# A helical minibinder against a thioredoxin-like protein

## The starting design

The target was thioredoxin-2-like isoform X1 from Paramacrobiotus metropolitanus, and the binder was a miniprotein of 71 residues. All structures and outcomes described here were computed, and none was tested in the laboratory.

Target sequence: MPSPQDIPSRGSMERLLSTAGNDLIIAEFYVNWCGNCTKIAPAYEEMAQKYGNNAQFVKVDLDKTGDIHPEYGVTSTVSPTFVFIKNGVAIDRFQGSNARMLEAAIQRHV

Starting binder sequence: LPGLSPAEKRLYLETVGSAVEFLREKGLAPEIIARARARLEHVVATERDPQAVERAFRRIVKEAQEEQARR

The predicted pose of the binder on its target:
Amino acid sequence: MPSPQDIPSRGSMERLLSTAGNDLIIAEFYVNWCGNCTKIAPAYEEMAQKYGNNAQFVKVDLDKTGDIHPEYGVTSTVSPTFVFIKNGVAIDRFQGSNARMLEAAIQRHV
Amino acid sequence: LPGLSPAEKRLYLETVGSAVEFLREKGLAPEIIARARARLEHVVATERDPQAVERAFRRIVKEAQEEQARR
Repeated sequence: MPSPQDIPSRGSMERLLSTAGNDLIIAEFYVNWCGNCTKIAPAYEEMAQKYGNNAQFVKVDLDKTGDIHPEYGVTSTVSPTFVFIKNGVAIDRFQGSNARMLEAAIQRHV
Repeated sequence: LPGLSPAEKRLYLETVGSAVEFLREKGLAPEIIARARARLEHVVATERDPQAVERAFRRIVKEAQEEQARR
């Protein structure tokens, strides 16, 4: 089953956005030394499997890429930030590590 | 402009611990880790804006790894 796709650069993200059509994209922004980012990782993988027909799930490791979308206002050292993107526009965001609340946020858009 | 709340400070100090452990697991020299820890703690003590804390944290951890790579 697919897991969230690792996005290695701004160029890769821009290519994804330009080719997504009307697809919902869910992007996690995180760092590996954030404990809450590690805690939610299994749940995010499970959601990618469960909702993979309704959205493209991606993840961005800010240690590798830097802040490729500063306009999103991501804060990631304490908790991951999930940005919901449709037609190139951020339509929602969720910051936290509560799997039930993340799933509720996903369900609002699928 | 309000500063970091007591709860925010506690979370960021826990994150300092996680960052130090991450750097140690990557094998960074103890003196590089000690300097990074001091810088991270200073940010928590002095910054008022959580987004500035976040940017400083990412910069400090990245710079520590770069310093190690130049050794």

The binder rested on the target through helices 1 and 3. From helix 1, L11 and Y12 lay against target V78, while T15, A19 and F22 lined target W33. Helix 3 added F57, R58 and V61 around the same tryptophan. Binder Q51 touched target T75, E54 hydrogen-bonded to the target loop at S76 and T77, and R58 formed a salt bridge with target D67.

Each mutant was built on, and compared with, the best design at that point, called the working design. All mutations were in the binder.

## The surroundings of target W33

F22Y added a hydroxyl to a helix 1 ring that lay against target N32 and W33. Computed binding was essentially unchanged, and the starting design was retained. The tyrosine kept both contacts, suggesting that the hydroxyl was accommodated but added little.

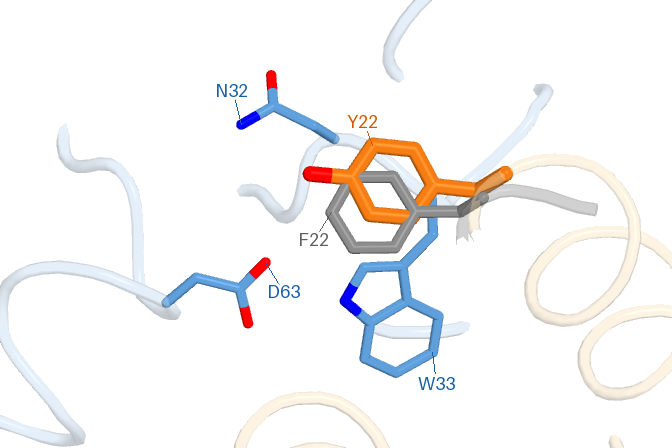
F22Y near target N32, W33 and D63, with the old side chain in gray, the new one in orange and target residues in blue. In every panel, a dashed line is a polar contact in that particular model; some don't hold up in repeat predictions, and the text doesn't count them.

F22N replaced the same ring beside target N32 and W33 with a short amide. This mutant scored below the working design and had no reliable placement on the target. Asparagine probably offered too little flat, nonpolar surface to cover the tryptophan.

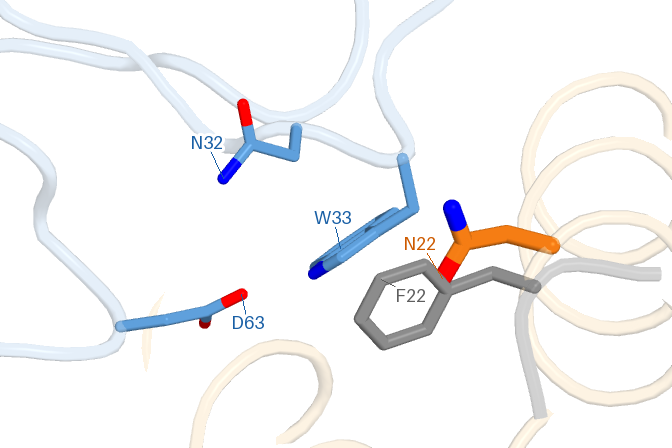
F22N beside target N32, W33 and D63.

A19Y+F57W enlarged two residues that touched target W33 from different helices; F57 also reached target T77. Computed binding fell sharply, and the bound arrangement became uncertain. Two larger rings may have crowded the space around W33, although either mutation could have been responsible.

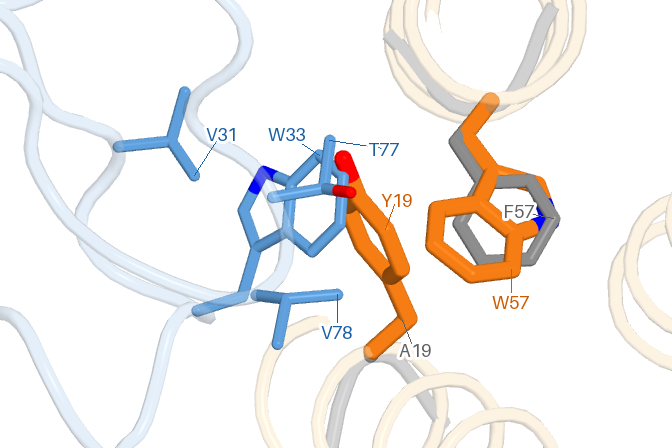
F57W and A19Y overlaid on the earlier design's pose, with target V31, W33, T77 and V78.

Y12M+F57D removed two rings, one against target V78 and the other against target W33 and T77. The pair scored far below the working design, without a dependable pose. A carboxylate is costly to bury against a tryptophan, making F57D a plausible cause, but its effect was not separated from that of Y12M.

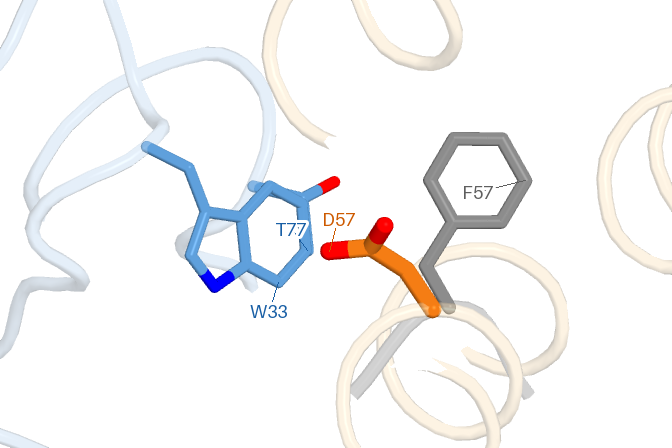
F57D superimposed on the earlier design's pose near target W33 and T77.

Y12F+F22Y took a hydroxyl from the ring on target V78 and added one to the ring on target N32 and W33. Computed binding went up, and this mutant became the working design. Both rings kept their partners, while target T77 lost contact with binder T15 and F57 and gained contact with R58. Since F22Y alone had been neutral, the gain probably came from Y12F or from the combination. A wholly nonpolar ring may have suited the valine better.

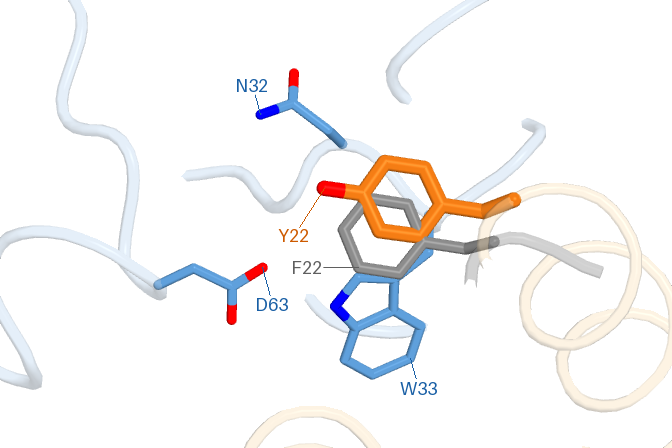
F22Y with target N32, W33 and D63.

## The helix 3 face and its neighbors

T15N+R58A altered a helix 1 threonine that touched target W33 and V78, and a helix 3 arginine that spanned target W33, L62 and T77. The mutant scored below the working design. N15 stayed on V78 and hydrogen-bonded to the backbone of target G35 and T77, and binder E54 gained a hydrogen bond to target S76. However, N15 left W33 and A58 only grazed it. The new polar contacts apparently did not repay the lost packing.

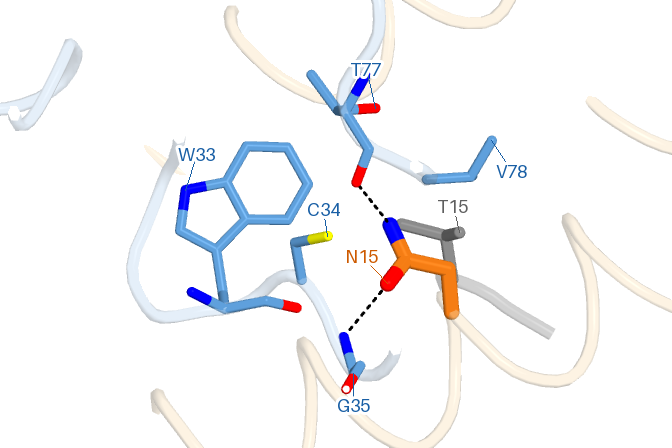
T15N among target W33, C34, G35, T77 and V78.

Q51R+R58E placed a positive charge where glutamine had touched target T75 and reversed the charge of the arginine on target W33, L62 and T77. Computed binding dropped steeply, and no trustworthy complex emerged. Glutamate at 58 was shorter than arginine and may have been repelled by nearby target D67, though Q51R could also have contributed.

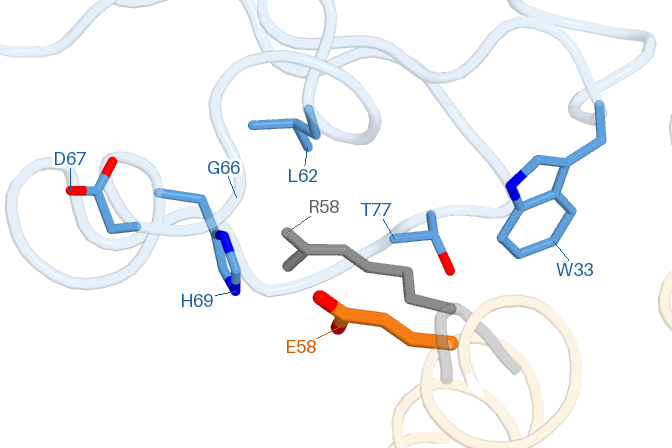
R58E with target W33, L62, G66, D67, H69 and T77.

Y22A+E54P removed the ring on target N32 and W33, together with the carboxylate that hydrogen-bonded to the side chain and backbone of target T77. This mutant scored far below the working design and could not be placed with confidence. Both changes were plausible liabilities: alanine offered little cover for W33, and proline could neither replace the hydrogen bonds nor sit easily in a helix.

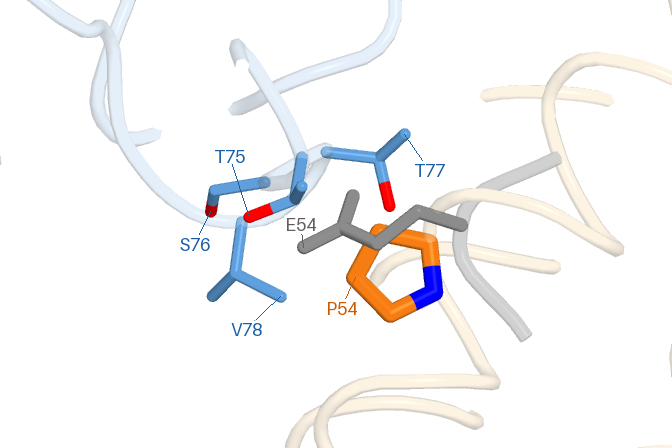
E54P beside the target loop of T75, S76, T77 and V78.

## The target loop from T75 to V78

L11Y introduced an aromatic ring where a helix 1 leucine had rested on target V78. Computed binding went down by a wide margin, and the binder's position became unclear. The broad, rigid ring may have fitted poorly in the space beside the valine.

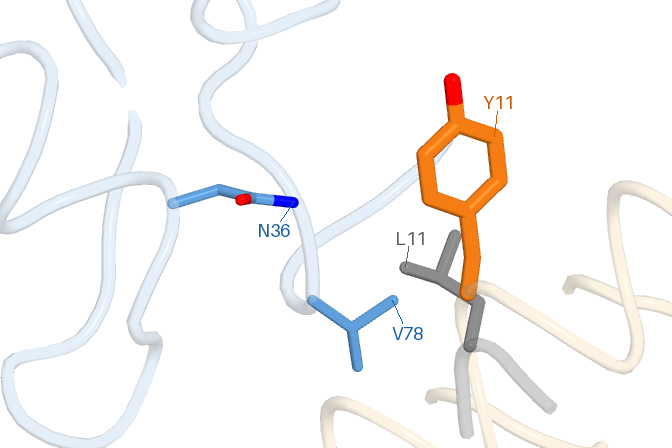
L11Y near target N36 and V78.

F12P+E54K replaced the ring on target V78 and reversed the charge of the glutamate that touched target T75 and hydrogen-bonded to T77. The result was a score far below the working design, with no credible pose. Proline may have distorted helix 1, and lysine could not accept hydrogen bonds as glutamate had. Their shares of the loss were unresolved.

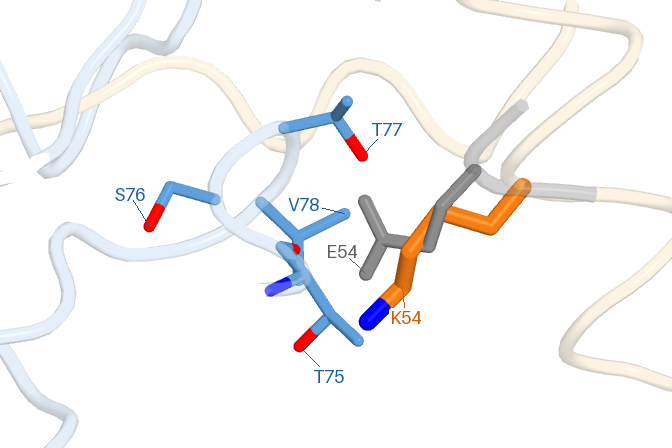
E54K laid onto the earlier design's pose next to target T75, S76, T77 and V78.

L11R+Q51G changed the leucine on target V78 and removed the side chain that touched target T75. Computed binding went down. R11 still lay against V78, presumably through its aliphatic stem, but G51 made no persistent contact. Losing the T75 contact, along with glycine's weak preference for helices, offered one explanation.

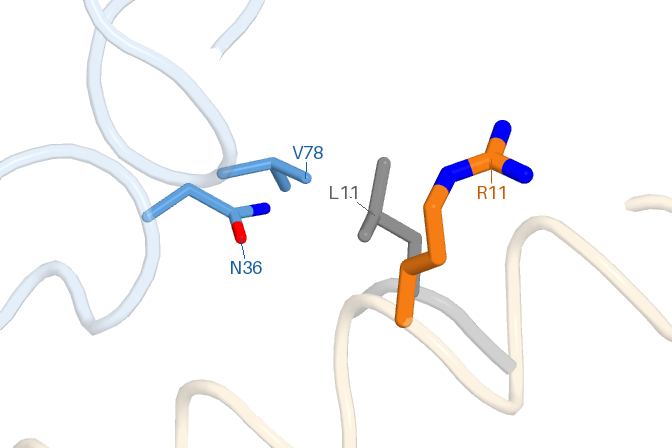
L11R with target N36 and V78.

L11I+E54D rearranged the branching of the residue on target V78 and shortened the acid at target T75 and T77. The mutant scored about level with the working design and was not carried forward. I11 retained V78, while D54 preserved the hydrogen bonds to T77 and added one to the backbone of target S76. Binder T15 and R58 also picked up contacts. The loop appeared to accept a carboxylate of either length.

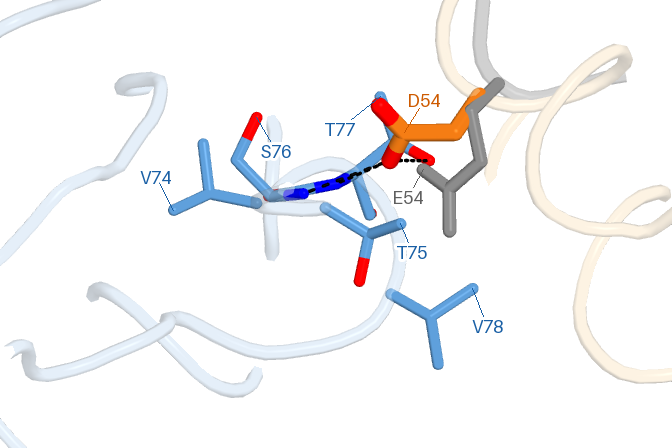
E54D alongside target V74, T75, S76, T77 and V78.

## The nonpolar patches at target W33 and V78

F57V exchanged the helix 3 ring on target W33 for a small branched side chain. It scored below the working design. V57 still touched W33 and also reached target T77, and binder T15 and R58 gained hydrogen bonds to the target loop. These additions did not explain the decline. Valine may have filled the space beside W33 less completely, or suited the helix less well.

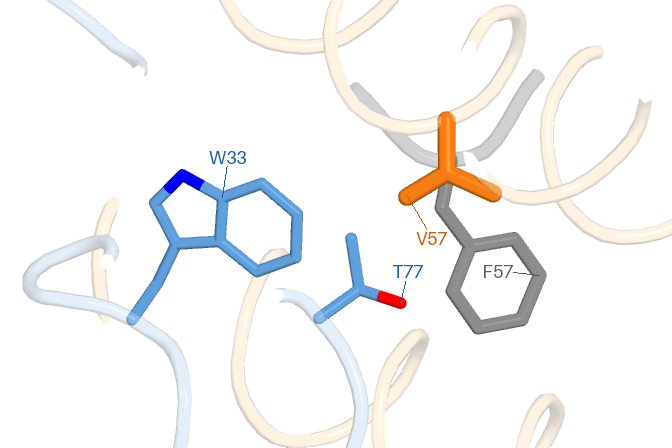
F57V next to target W33 and T77.

L11R+Y22W put arginine in place of the leucine on target V78 and enlarged the ring on target N32 and W33. Computed binding held roughly steady, and the working design stayed as it was. Both new residues kept those contacts, while target T77 exchanged binder R58 for T15 and F57. Position 22 thus seemed open to several aromatics. The tolerance of R11 here also pointed toward Q51G as the cause of the earlier decline, unless W22 was masking a cost.

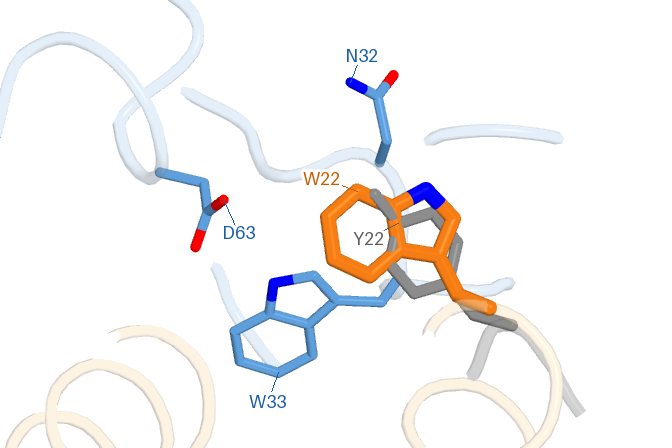
Y22W near target N32, W33 and D63.

R58Q+V61A shortened two helix 3 residues that touched target W33, the arginine also reaching target L62 and T77. Computed binding went down heavily, and the pose was no longer well defined. Together the mutations probably left one side of the tryptophan poorly covered, but neither was examined alone.

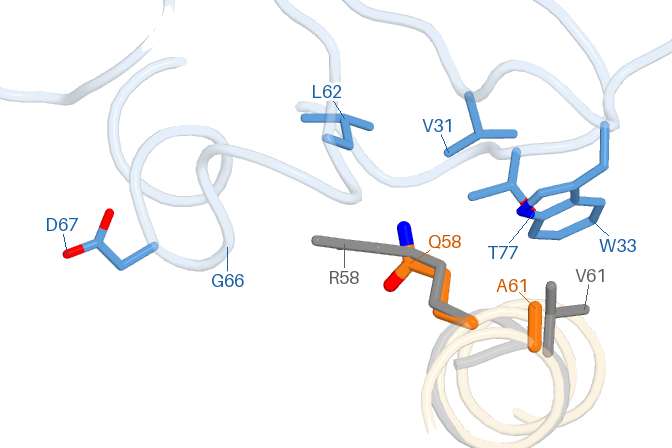
R58Q and V61A with target V31, W33, L62, G66, D67 and T77.

L11M replaced the branched leucine on target V78 with an unbranched, flexible side chain. The mutant scored below the working design. M11 made only marginal contact with V78, whereas leucine, isoleucine and arginine had all packed against it. Holding that contact seemed to matter more than nonpolar character alone.

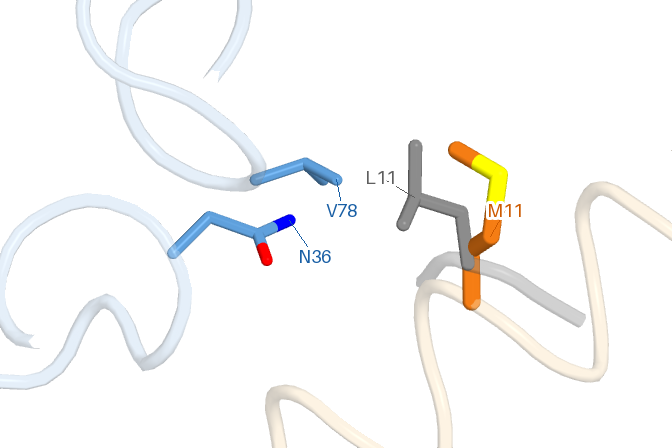
L11M beside target N36 and V78.

A19T modestly enlarged the helix 1 alanine that touched target W33. Computed binding rose, and the mutation was adopted into the working design. T19 remained on W33, and hydrogen bonds appeared elsewhere: binder S18 to the backbone of target G35, Q51 to the backbone of target T75, and E54 to target S76. E54 no longer packed against T75. The added bulk may have adjusted the seating of the helices enough to align these polar groups.

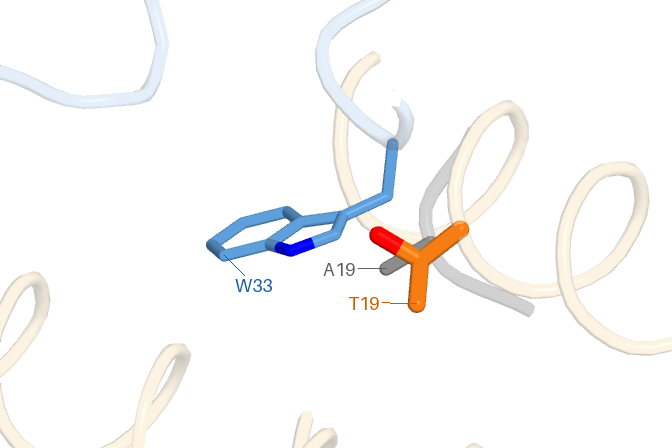
A19T against target W33.

## The binder's amino terminus and helix 1

L1S+S5T changed two residues in the binder's opening loop, neither of which had a lasting contact with the target. This mutant scored above the working design and replaced it. The new residues also stayed clear of the target, so contacts did not account for the gain. An indirect effect on the binder's own structure was possible.

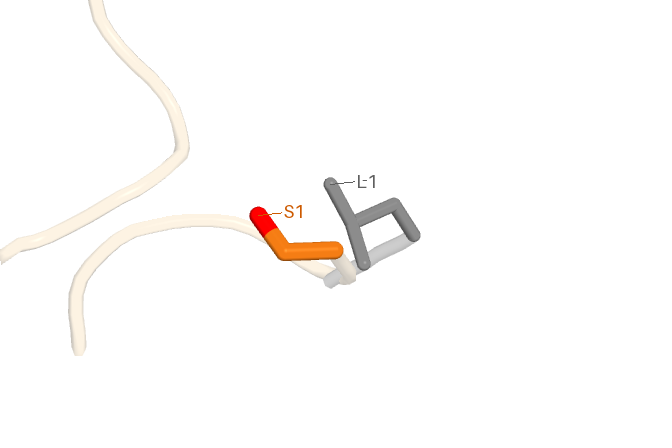
L1S, with no target residue close enough to be shown.

T15F+Y22F placed a ring where threonine had touched target W33 and V78, and removed the hydroxyl from the ring on target N32 and W33. Computed binding fell substantially, and the pair was discarded. F15 reached target W33, C34, T77 and V78, while F22 kept its contacts. Because phenylalanine and tyrosine had earlier been interchangeable at 22, T15F was the likelier cause. Despite touching more of the target, its ring may have been too bulky for the helix to seat well.

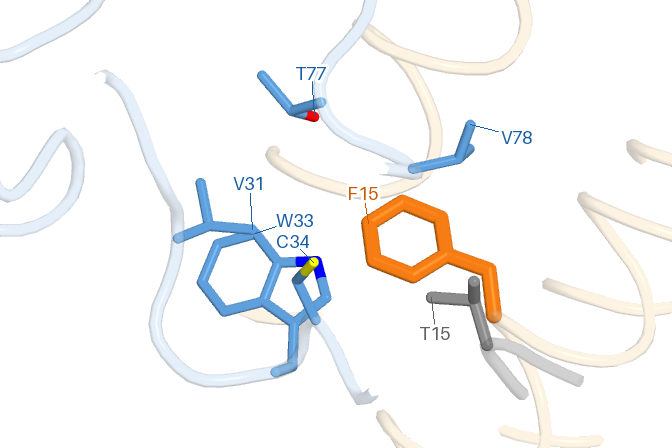
T15F among target V31, W33, C34, T77 and V78.

## The final design

The best design carried L1S+S5T+Y12F+A19T+F22Y. It scored far above the starting design, and its interface was predicted with confidence.

Final binder sequence: SPGLTPAEKRLFLETVGSTVEYLREKGLAPEIIARARARLEHVVATERDPQAVERAFRRIVKEAQEEQARR

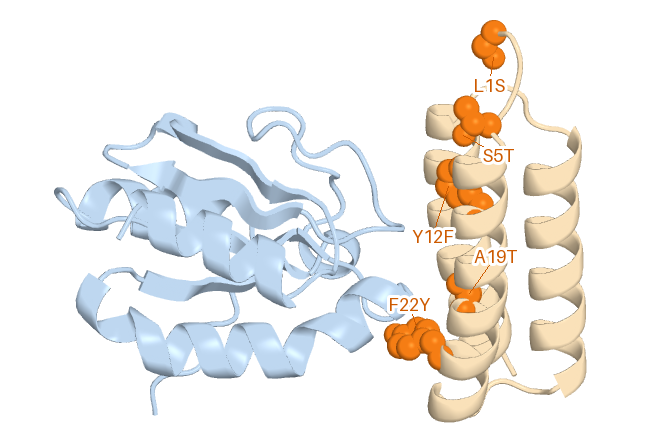
The final complex, with the target in pale blue, the binder in pale orange and side chains that differ from the start as orange spheres.

## What the target favored

The predictions favored a close enclosure of target W33 by binder positions 15, 19, 22, 57, 58 and 61. Compact threonines suited 15 and 19, any of the three aromatics tried suited 22, and phenylalanine was preferred at 57. R58 and V61 were best left intact, although they were changed only in double mutants. At target V78, the favored partners were leucine or isoleucine at 11, with arginine apparently tolerated, and phenylalanine at 12.

Polar groups were favored where they could meet the target's exposed backbone and hydroxyls: a carboxylate at 54 for the S76–T77 loop, glutamine at 51 for T75, and serine at 18 for W33 and G35.

The predictions argued against tyrosine or methionine at 11, asparagine at 22 and valine at 57. With less certainty, because the mutations came in pairs, they disfavored large rings at 15 and 19, proline or glycine in the contacting helices, an acid at 57, and charge reversal at 54 or 58. Extra contacts alone did not ensure better computed binding, particularly when the fit around target W33 was disturbed.